# Fitting an antibody to a Hymenobacter J domain-containing protein

How does a binder grip a surface that is greasy and charged at once? This site, on a J domain-containing protein from Hymenobacter, mixes aromatic rings and arginines on helices with a loop bearing prolines and a glutamate. A binder must cover the nonpolar parts while replacing the water it strips from the polar ones. All structures and binding outcomes here come from computation, and none is measured.

Target sequence: MKEPPLQSYRARYAAFLLRWAQFSPALPKYYAALAQDRLRQKGHYGITDQQLYSLKNDGNMPDNPAIVDVLEELAKQYHPDKIRSEKDARKFLRTWEPRPGRKVQAALQAAA

Starting antibody Fv: VH: QVQLVQSGAEVKKPGASVKVSCKASGYSLGVYYIHWVRQAPGQGLEWIGKILTELDLAHFNQKFEDRATLTVDRSTSTVYMELSSLRSEDTAVYYCAKSNSGYLQYWGQGTTVTVSS VL: DIQMTQSPSSLSASVGDRVTITCRTSGNIDGYLAWYQQKPGKAPKLLIYNADILQDAVPSRFSGSGSGTDYTLTISSLQPEDFATYYCQHYYKGSYTFGGGTKVEIK

Backbone model:
């Protein structure tokens, strides 16, 4: 009997979101380049900067859990004082929703 | 396809409470938010609050913060909105709506709540 | 605490007319604005999100534009089924405020 994948996905996503809400404000300015270096050192290749931006900016859970581990590691190294407590992360999540992938209206202005 | 089915109409006296249900079906990956919006007769839309169902995190319009409660039964995918200390001006159609990114993509059919003596 | 001013509150138009509805905000909402259509006795229906992205299955005669504090819904050629009330709504930084609505009536 198959587990319902959507319920398992929702539980994993909720756990990720709580973790992300704790570490994401503590990421350093150039976190994508730093993360790429660490991911390569750990044997993880083919991760794009867009995947890293999508996680940090939009709260999108990656398929590869090493990405989350590396970003959390960077947050703890560079700005441990900006890591939210679980209580503060839950407070942040009360008002937060993921932003849809932005389409800047640049295409309309370029056509003008 | 996401569907939102709400409970039936309610008639209440002032001072009572009402609890409206919103059952979600269908699937949408990502974060699961249910919002509540009401509309008094002949009036516009008014946002009441939202709940992030997987973490039971509710956020309210300040106007309703003291009287509104949002709860979830995850086993039935049902969200409940309770409004207490009802007044005649709470007479409205109450809608639930699902968002993923703040805009309200899927709406329930509405539940009429009438508060009269 | 961003306020929404939707105008006009009502308008009369004929089939085939170009209709424009505006929504102004008291502060920058960075394009996080949606437009809804509501017919009597029905739930609202999403038309446009993120200021200018047309929801699936919505006719192309509907379009949205604007940025910052000024946003516009345009119906390029009004059809009989478009007589309804229209609402804007922002969803900026955990706030969800609706405009007052614009009733579009047959002339």
């Amino acid at each position: 009997m198959k587990e319902p994948p959507l319920q398992s996905y929702r539980a994993r996503y909720a756990a990720f979101l709580l973790r992300w809400a704790q570490f994401s404000p503590a990421l350093p300015k150039y976190y994508a380049a730093l993360a790429q270096d660490r991911l390569r050192q750990k044997g993880h290749y083919g991760i794009t900067d867009q995947q890293l931006y999508s996680l940090k900016n939009d709260g999108n859970m990656p398929d590869n859990p090493a990405i989350v581990d590396v970003l959390e590691e960077l947050a703890k190294q560079y700005h441990p004082d900006k890591i939210r407590s679980e209580k503060d992360a839950r407070k942040f999540l009360r008002t937060w929703e993921p932003r849809p992938g932005r389409k800047v209206q640049a295409a309309l202005q370029a056509a003008a | 396809q996401v569907q939102l089915v709400q409970s039936g109409a309610e008639v209440k006296k002032p001072g009572a409470s009402v609890k409206v249900s919103c059952k979600a079906s269908g699937y949408s990956l990502g974060v699961y938010y249910i919002h509540w919006v009401r509309q008094a007769p002949g009036q516009g839309l008014e946002w009441i609050g939202k709940i992030l169902t997987e973490l039971d995190l509710a956020h309210f319009n300040q106007k309703f913060e003291d009287r509104a409660t949002l709860t979830v039964d995850r086993s039935t995918s049902t969200v409940y909105m309770e409004l207490s200390s009802l007044r005649s001006e709470d007479t409205a159609v109450y809608y639930c709506a699902k968002s993923n990114s703040g805009y309200l993509q899927y709406w329930g059919q509405g539940t009429t709540v009438t508060v009269s003596s | 605490d961003i306020q929404m001013t939707q105008s006009p509150s009502s308008l009369s138009a004929s089939v085939g007319d170009r209709v424009t509805i505006t929504c102004r905000t008291s502060g920058n909402i960075d394009g996080y604005l949606a437009w809804y259509q509501q017919k009597p006795g029905k739930a609202p229906k999403l038309l446009i999100y993120n200021a200018d992205i047309l929801q699936d299955a919505v006719p192309s005669r509907f379009s949205g534009s604007g940025s910052g504090t000024d946003y516009t819904l345009t119906i390029s050629s009004l059809q009989p089924e478009d007589f309804a009330t229209y609402y804007c709504q922002h969803y900026y930084k955990g706030s969800y405020t609706f405009g007052g609505g614009t009733k579009v009536e047959i002339k």

H: marks the binder's heavy chain and L: its light chain, while unprefixed residues belong to the target. Numbering is sequential along each chain. Each variant is made from the running best and compared with it.

At the start, CDR-H1 lies against Tyr9, Arg10 and Tyr13, CDR-H2 reaches Ala14 and the helix carrying Arg94, and polar groups from both chains surround Glu97.

## H:p.Glu54Asp + L:p.Asp52Tyr

Q: Is there any binding penalty from H:p.Glu54Asp + L:p.Asp52Tyr?

A: Yes, a penalty is predicted, so the starting design stays. H:Glu54 in CDR-H2 rests against Arg10 and Ala14, while L:Asp52 in CDR-L2 only grazes Gln105. One mutation shortens an acid, and the other trades an acid for a ring. The variant cannot be placed reliably on the target, so neither can be singled out.

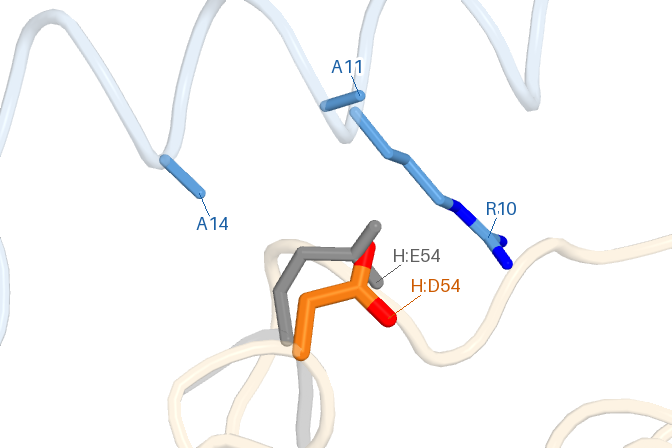
H:p.Glu54Asp near Arg10, Ala11 and Ala14, overlaid on the earlier pose, with the old side chain gray, the new one orange and target residues blue. Dashes in these pictures mark polar contacts in a single prediction; the text follows the consensus of the predictions, so the two can differ.

## H:p.Ser101Arg

Q: What consequence does H:p.Ser101Arg have for binding?

A: Predicted binding becomes much weaker, and the mutation is dropped. H:Ser101 in CDR-H3 hydrogen-bonds to the Pro98 backbone and sits against Pro100. With arginine, no dependable pose emerges. A long, charged side chain probably cannot fit where a small hydroxyl meets the loop.

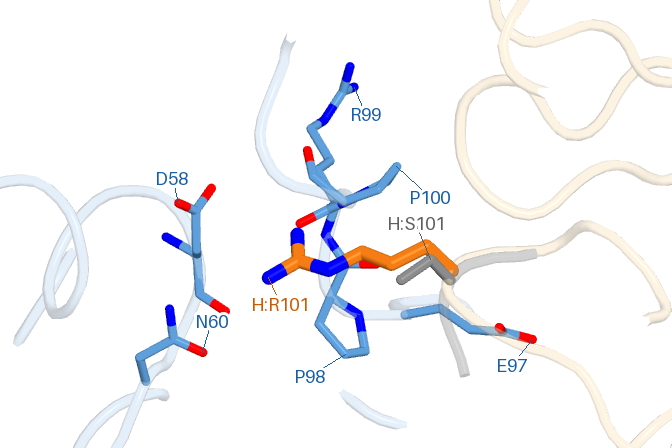
H:p.Ser101Arg beside Glu97, Pro98, Arg99 and Pro100, overlaid on the earlier pose.

## H:p.Tyr27Arg + L:p.Gly94Ser

Q: How does H:p.Tyr27Arg + L:p.Gly94Ser look for binding?

A: Unremarkable, with predicted binding about unchanged, so neither mutation is kept. In CDR-H1, H:Tyr27 has no lasting contact, whereas arginine forms a salt bridge with Glu3. In CDR-L3, serine turns a faint touch on Thr95 into packing and a backbone hydrogen bond. H:Leu29 also reaches Leu6. Perhaps the new polar bonds merely repay the cost of displacing water.

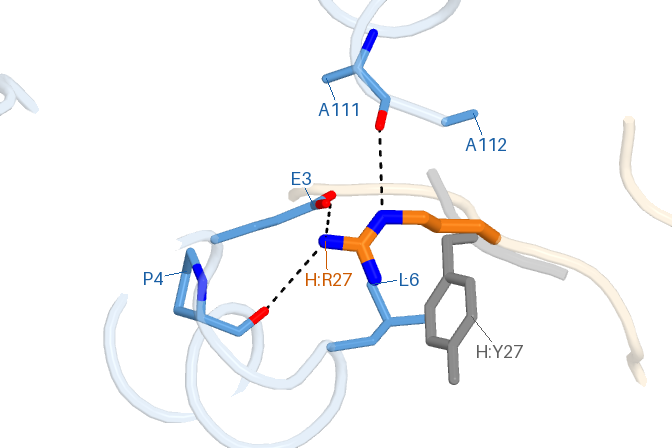
H:p.Tyr27Arg with Glu3, Pro4 and Leu6.

## H:p.Leu29Tyr

Q: Could H:p.Leu29Tyr give the binder a tighter hold?

A: Yes, a tighter hold is predicted, and this becomes the running best. Both side chains at this CDR-H1 position lean on Tyr9, but a flat ring may suit that aromatic neighbour better. Elsewhere, H:Val31 gains contact with Trp96 and L:Tyr32 with Pro100, suggesting a benefit beyond the mutated site.

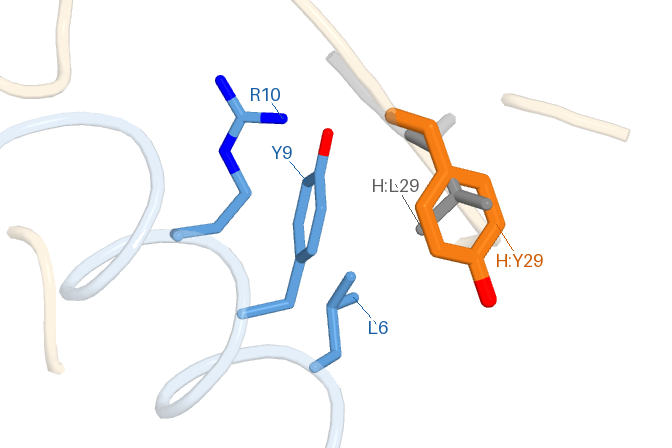
H:p.Leu29Tyr with Leu6, Tyr9 and Arg10.

## H:p.Tyr29Trp + H:p.Asn100Val

Q: Would H:p.Tyr29Trp + H:p.Asn100Val disrupt binding?

A: Yes, modelled binding is severely disrupted, and the pair is discarded. Tryptophan leaves Tyr9 for Leu108 and Ala112, while position 100 in CDR-H3 skims Glu97 and Pro98 as either residue. L:Tyr32 picks up Arg99, but it and L:Asn50 lose Pro100, and H:Tyr33 loses Glu97. The double ring may be too large, though valine could share the blame.

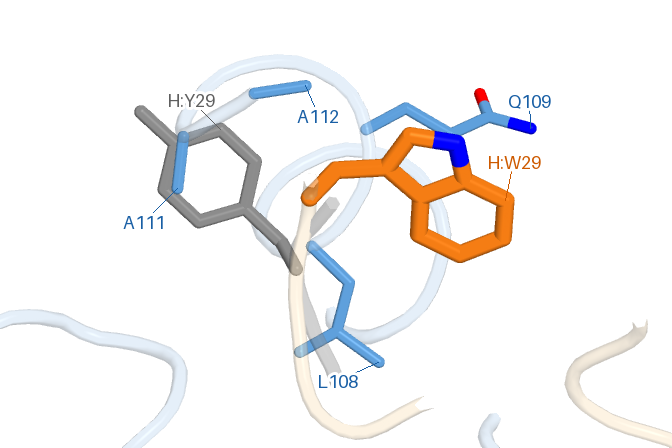
H:p.Tyr29Trp with Leu108, Gln109 and Ala112, the old binder overlaid on the new pose.

## H:p.Tyr32Asn

Q: Does H:p.Tyr32Asn carry any binding penalty?

A: None; the prediction is a bonus, giving a new running best. By now this CDR-H1 tyrosine only brushes Arg10, and asparagine does the same. The binder shifts, however: H:Tyr27 settles against Arg10, H:Thr53 hydrogen-bonds to it, and L:Tyr91 meets Pro100. Removing an underused ring plausibly lets other residues seat better.

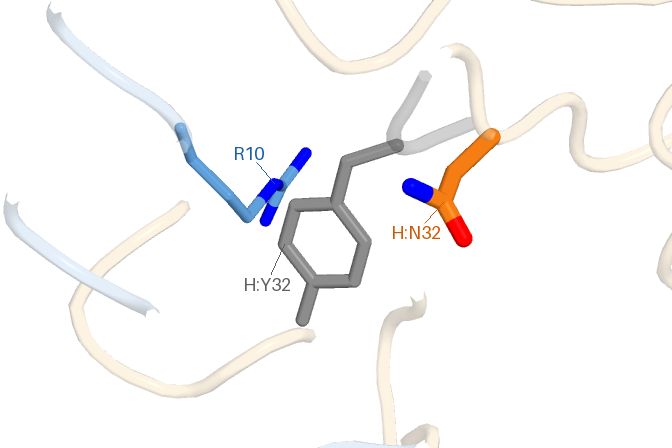
H:p.Tyr32Asn beside Arg10.

## H:p.Tyr33Pro + H:p.Leu57Asn

Q: What does H:p.Tyr33Pro + H:p.Leu57Asn do to binding?

A: Binding is predicted to become far weaker, so both are left behind. H:Tyr33 in CDR-H1 hydrogen-bonds to the Trp96 backbone and covers Glu97, while H:Leu57 in CDR-H2 nestles among Arg90, Leu93 and Arg94. The variant has no trustworthy pose. Proline could distort the backbone, and asparagine is a poor substitute for a greasy contact; either might be responsible.

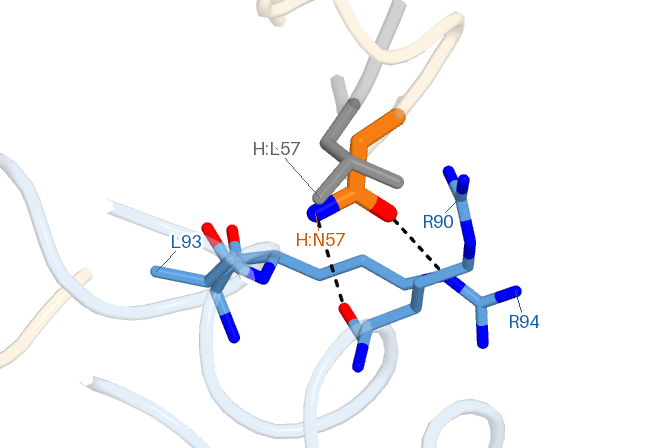
H:p.Leu57Asn with Arg90, Leu93 and Arg94.

## H:p.Asn100Tyr

Q: How does binding look with H:p.Asn100Tyr?

A: Poor; predicted binding deteriorates, and the running best stands. H:Asn100 in CDR-H3 lightly touches Pro98 and Val104, whereas tyrosine reaches out to lie against Gln105. That added contact does not explain the decline. Asparagine may help shape the binder's own loop.

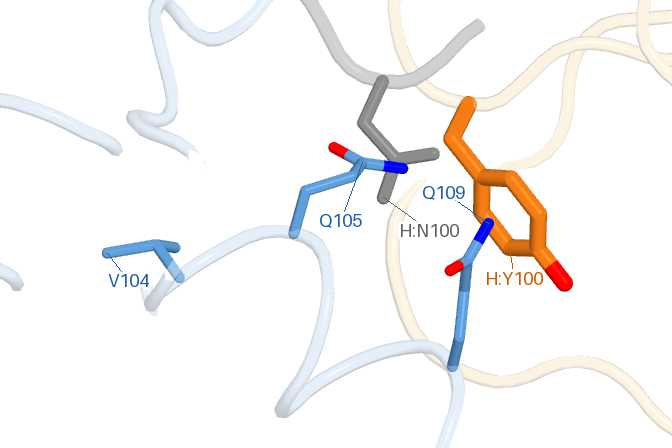
H:p.Asn100Tyr with Val104, Gln105 and Gln109.

## H:p.Tyr29Phe + H:p.Tyr33Phe

Q: Could H:p.Tyr29Phe + H:p.Tyr33Phe tighten the hold?

A: No, the modelled hold stays similar, and both tyrosines remain. Each mutation removes a CDR-H1 hydroxyl. H:Phe29 keeps Tyr9 and exchanges Gln105 for Glu3 and Leu6. H:Phe33 lies against Trp96 and Glu97 but cannot hydrogen-bond to the Trp96 backbone, which H:Lys50 now does. Neither hydroxyl appears essential, perhaps partly because lysine fills in.

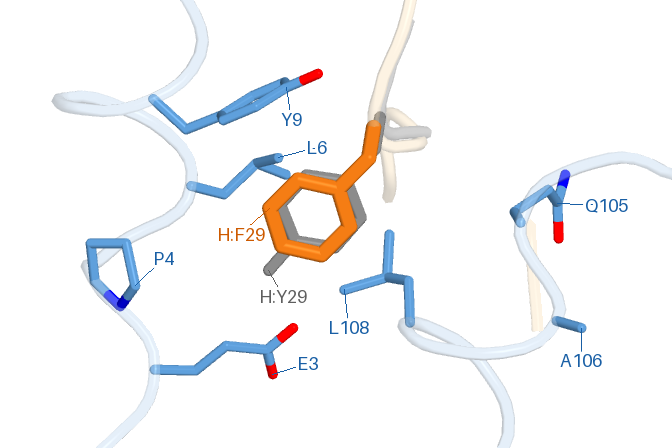
H:p.Tyr29Phe with Glu3, Leu6, Tyr9 and Gln105.

## H:p.Ser28Arg + H:p.Tyr29Val

Q: Would H:p.Ser28Arg + H:p.Tyr29Val upset binding?

A: Yes, heavy disruption is predicted, and the variant is set aside. In CDR-H1, H:Ser28 skirts Val104 through Ala107, while arginine finds no stable partner. Valine touches Tyr9, Arg10 and Tyr13 but loses Gln105, and the binder moves. H:Leu55 gains Leu17, and H:Val31 trades packing against Tyr13 for a backbone hydrogen bond. H:Tyr27 loses Arg10, and H:Gly30 its bond to Tyr9. Losing the ring may unseat the loop, though arginine's part is unresolved.

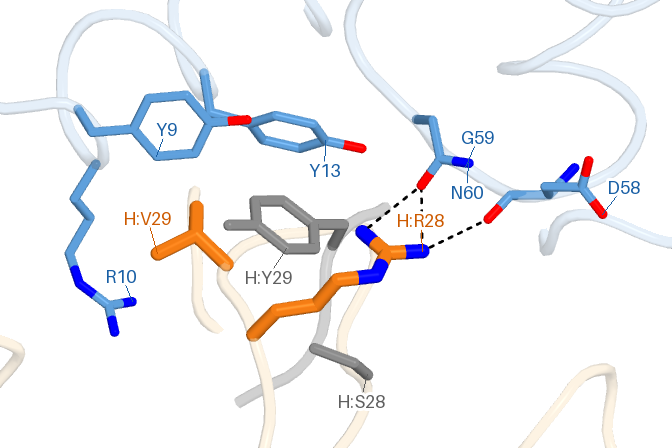
H:p.Ser28Arg + H:p.Tyr29Val with Tyr9, Arg10 and Tyr13, the old binder overlaid on the new pose.

## H:p.Ala58Ser

Q: Any binding penalty from H:p.Ala58Ser?

A: None is predicted, and no bonus either, so alanine stays. This CDR-H2 residue hydrogen-bonds to Arg94 through its backbone, which serine does equally well. H:Glu54 loses its packing against Arg10 at no evident cost. A main-chain bond plausibly accepts either small side chain.

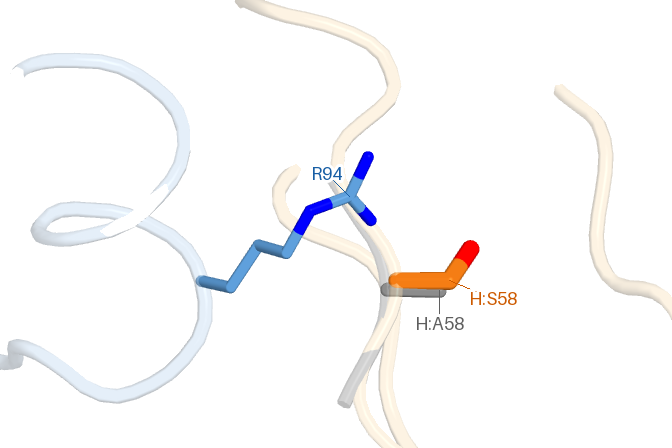
H:p.Ala58Ser beside Arg94.

## H:p.His59Tyr

Q: What consequence does H:p.His59Tyr have for binding?

A: Computed binding becomes much weaker, and histidine is retained. Both rings rest against Thr95 from CDR-H2, so the contacts leave this loss unexplained. Histidine's smaller size or its ring nitrogens may matter.

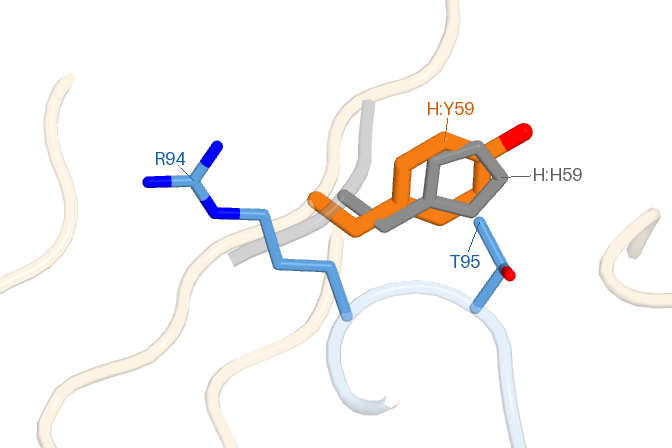
H:p.His59Tyr with Arg94 and Thr95.

## H:p.Gly30Leu

Q: How does H:p.Gly30Leu look for binding?

A: Very poor; predicted binding falls sharply, and glycine stays. H:Gly30 in CDR-H1 makes a backbone hydrogen bond to Tyr9. Leucine contacts Leu108 instead, the binder repositions, and H:Val31 loses Trp96 and Pro98. Glycine probably allows a close approach or a backbone turn that leucine cannot match.

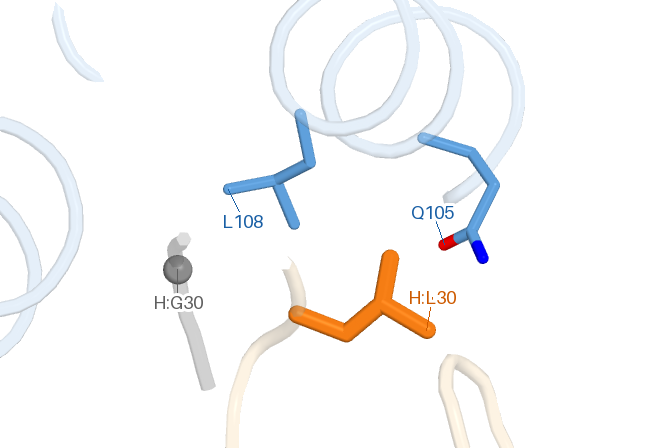
H:p.Gly30Leu with Gln105 and Leu108, the old binder overlaid on the new pose.

## H:p.Ser28Phe + H:p.Lys50Ala

Q: Could H:p.Ser28Phe + H:p.Lys50Ala give a tighter hold?

A: No, a far looser hold is expected, and neither is adopted. Phenylalanine turns serine's glancing CDR-H1 contact into packing against Val104. H:Lys50 in CDR-H2 lightly touches Arg94 through Glu97, and alanine loses that reach. H:Tyr27 gains Leu6, while H:Tyr33 adds Trp96 packing and a bond to the Leu93 backbone. Removing a positive charge near Glu97 could outweigh these gains, but bulk at position 28 is also a suspect.

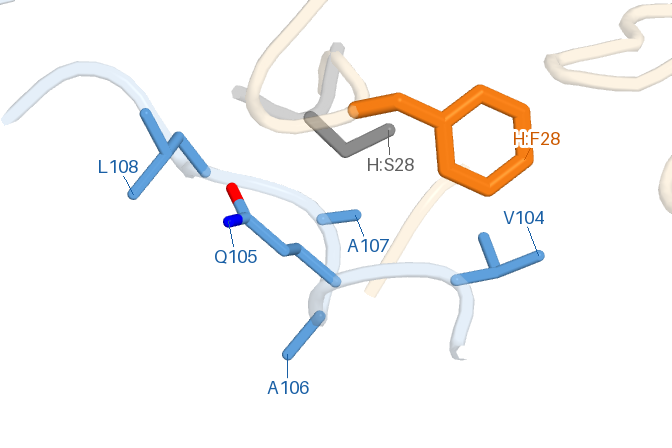
H:p.Ser28Phe with Val104, Gln105 and Leu108.

## H:p.Asn32Thr + H:p.Ser101Glu

Q: Would H:p.Asn32Thr + H:p.Ser101Glu disrupt binding?

A: Yes, predicted binding is badly disrupted, so the running best holds. H:Asn32 in CDR-H1 grazes Arg10, and H:Ser101 in CDR-H3 runs lightly along Glu97 through Gly101. No reliable pose is found for the variant. Glutamate may crowd the loop or repel Glu97. Alongside the arginine result, this suggests position 101 needs to be small, although threonine may contribute.

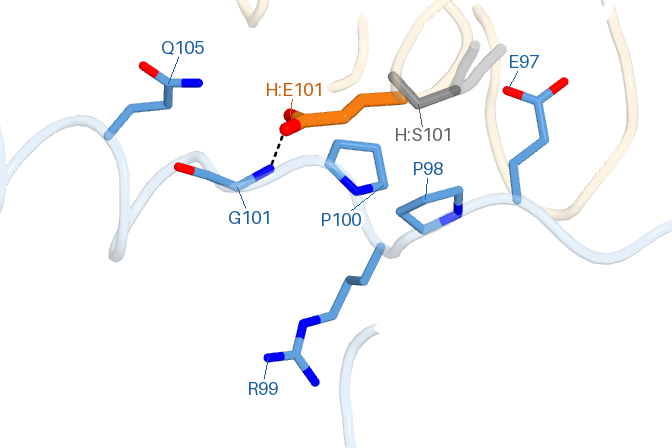
H:p.Ser101Glu with Glu97, Pro98, Arg99 and Pro100.

## H:p.Tyr33Ile + H:p.Glu54Asp

Q: Is there any binding penalty from H:p.Tyr33Ile + H:p.Glu54Asp?

A: None; a bonus is predicted, and this becomes the running best. In CDR-H1, isoleucine keeps tyrosine's contact with Glu97 but gives up the Trp96 hydrogen bond. In CDR-H2, aspartate keeps glutamate's salt bridge to Arg10 and its contact with Ala14, while packing less against Arg10.

The binder resettles. H:Gly30 and H:Val31 gain backbone hydrogen bonds to Arg10 and Tyr13, and H:His35 bonds to Glu97, while H:Tyr27 and H:Thr53 release Arg10 and L:Tyr91 leaves Pro100. Shorter side chains may permit a closer fit, but neither mutation earns the credit alone. The same aspartate appears in the weaker variant with L:p.Asp52Tyr, so its company seems to matter.

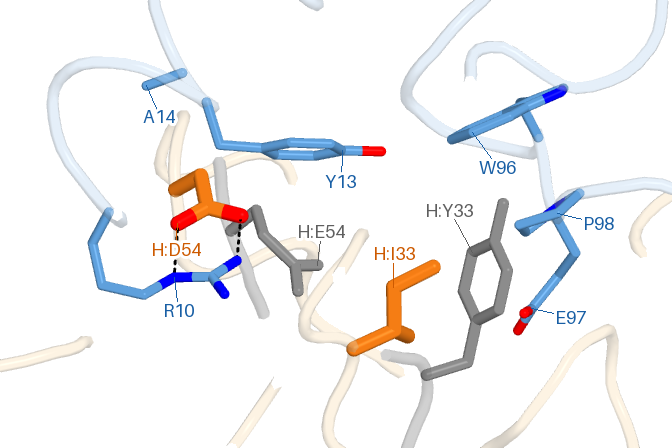
H:p.Tyr33Ile + H:p.Glu54Asp with Arg10, Tyr13, Ala14, Trp96 and Glu97.

## The assembled design

The overall best carries H:p.Leu29Tyr + H:p.Tyr32Asn + H:p.Tyr33Ile + H:p.Glu54Asp. It is predicted to bind far better than the starting design, and its interface is modelled with confidence.

Final sequence: VH: QVQLVQSGAEVKKPGASVKVSCKASGYSYGVNIIHWVRQAPGQGLEWIGKILTDLDLAHFNQKFEDRATLTVDRSTSTVYMELSSLRSEDTAVYYCAKSNSGYLQYWGQGTTVTVSS VL: DIQMTQSPSSLSASVGDRVTITCRTSGNIDGYLAWYQQKPGKAPKLLIYNADILQDAVPSRFSGSGSGTDYTLTISSLQPEDFATYYCQHYYKGSYTFGGGTKVEIK

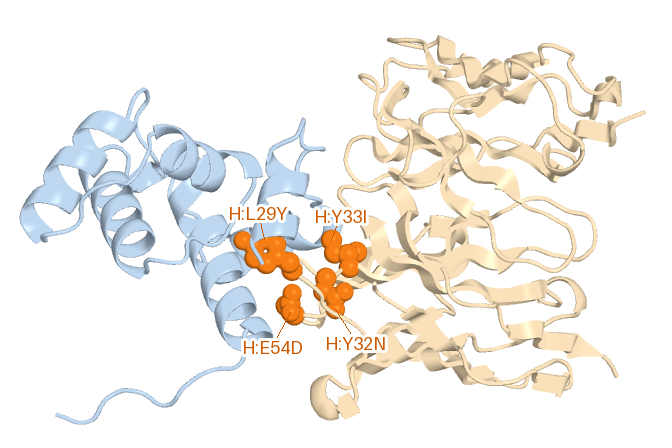
The whole final complex, with the target pale blue, the binder pale orange and side chains that differ from the start as orange spheres.

## What this target wants

Along the helix from Tyr9 to Leu17, the predictions favor a single aromatic ring at H:29 against Tyr9, glycine at H:30, and valine at H:31 between Tyr13, Trp96 and Pro98. They prefer asparagine to tyrosine at H:32, and isoleucine at H:33 together with aspartate at H:54, facing Arg10. H:Leu52 and H:Leu55 cover Leu17 and Ala14, though neither is tested by mutation.

At the loop, the favored design surrounds Glu97 with H:Lys50 and hydrogen bonds from H:His35, H:Ser99, L:Tyr96 and the H:Gly102 backbone. A small H:Ser101 meets the loop's backbone, while L:Tyr32 and L:Asn50 flank Pro100. On the adjoining helix, H:Leu57 covers Arg90, Leu93 and Arg94, alanine or serine at H:58 bonds to Arg94, and H:His59 rests against Thr95.

The predictions disfavor leucine at H:30, tyrosine at H:59 or H:100, and long charged side chains at H:101. From paired mutations, they also caution against bulk at H:28, tryptophan or valine at H:29, proline at H:33, and losing H:Lys50 or H:Leu57. Above all, they favor a close fit around Tyr9, Arg10 and the Glu97 loop over extra contacts at the edges.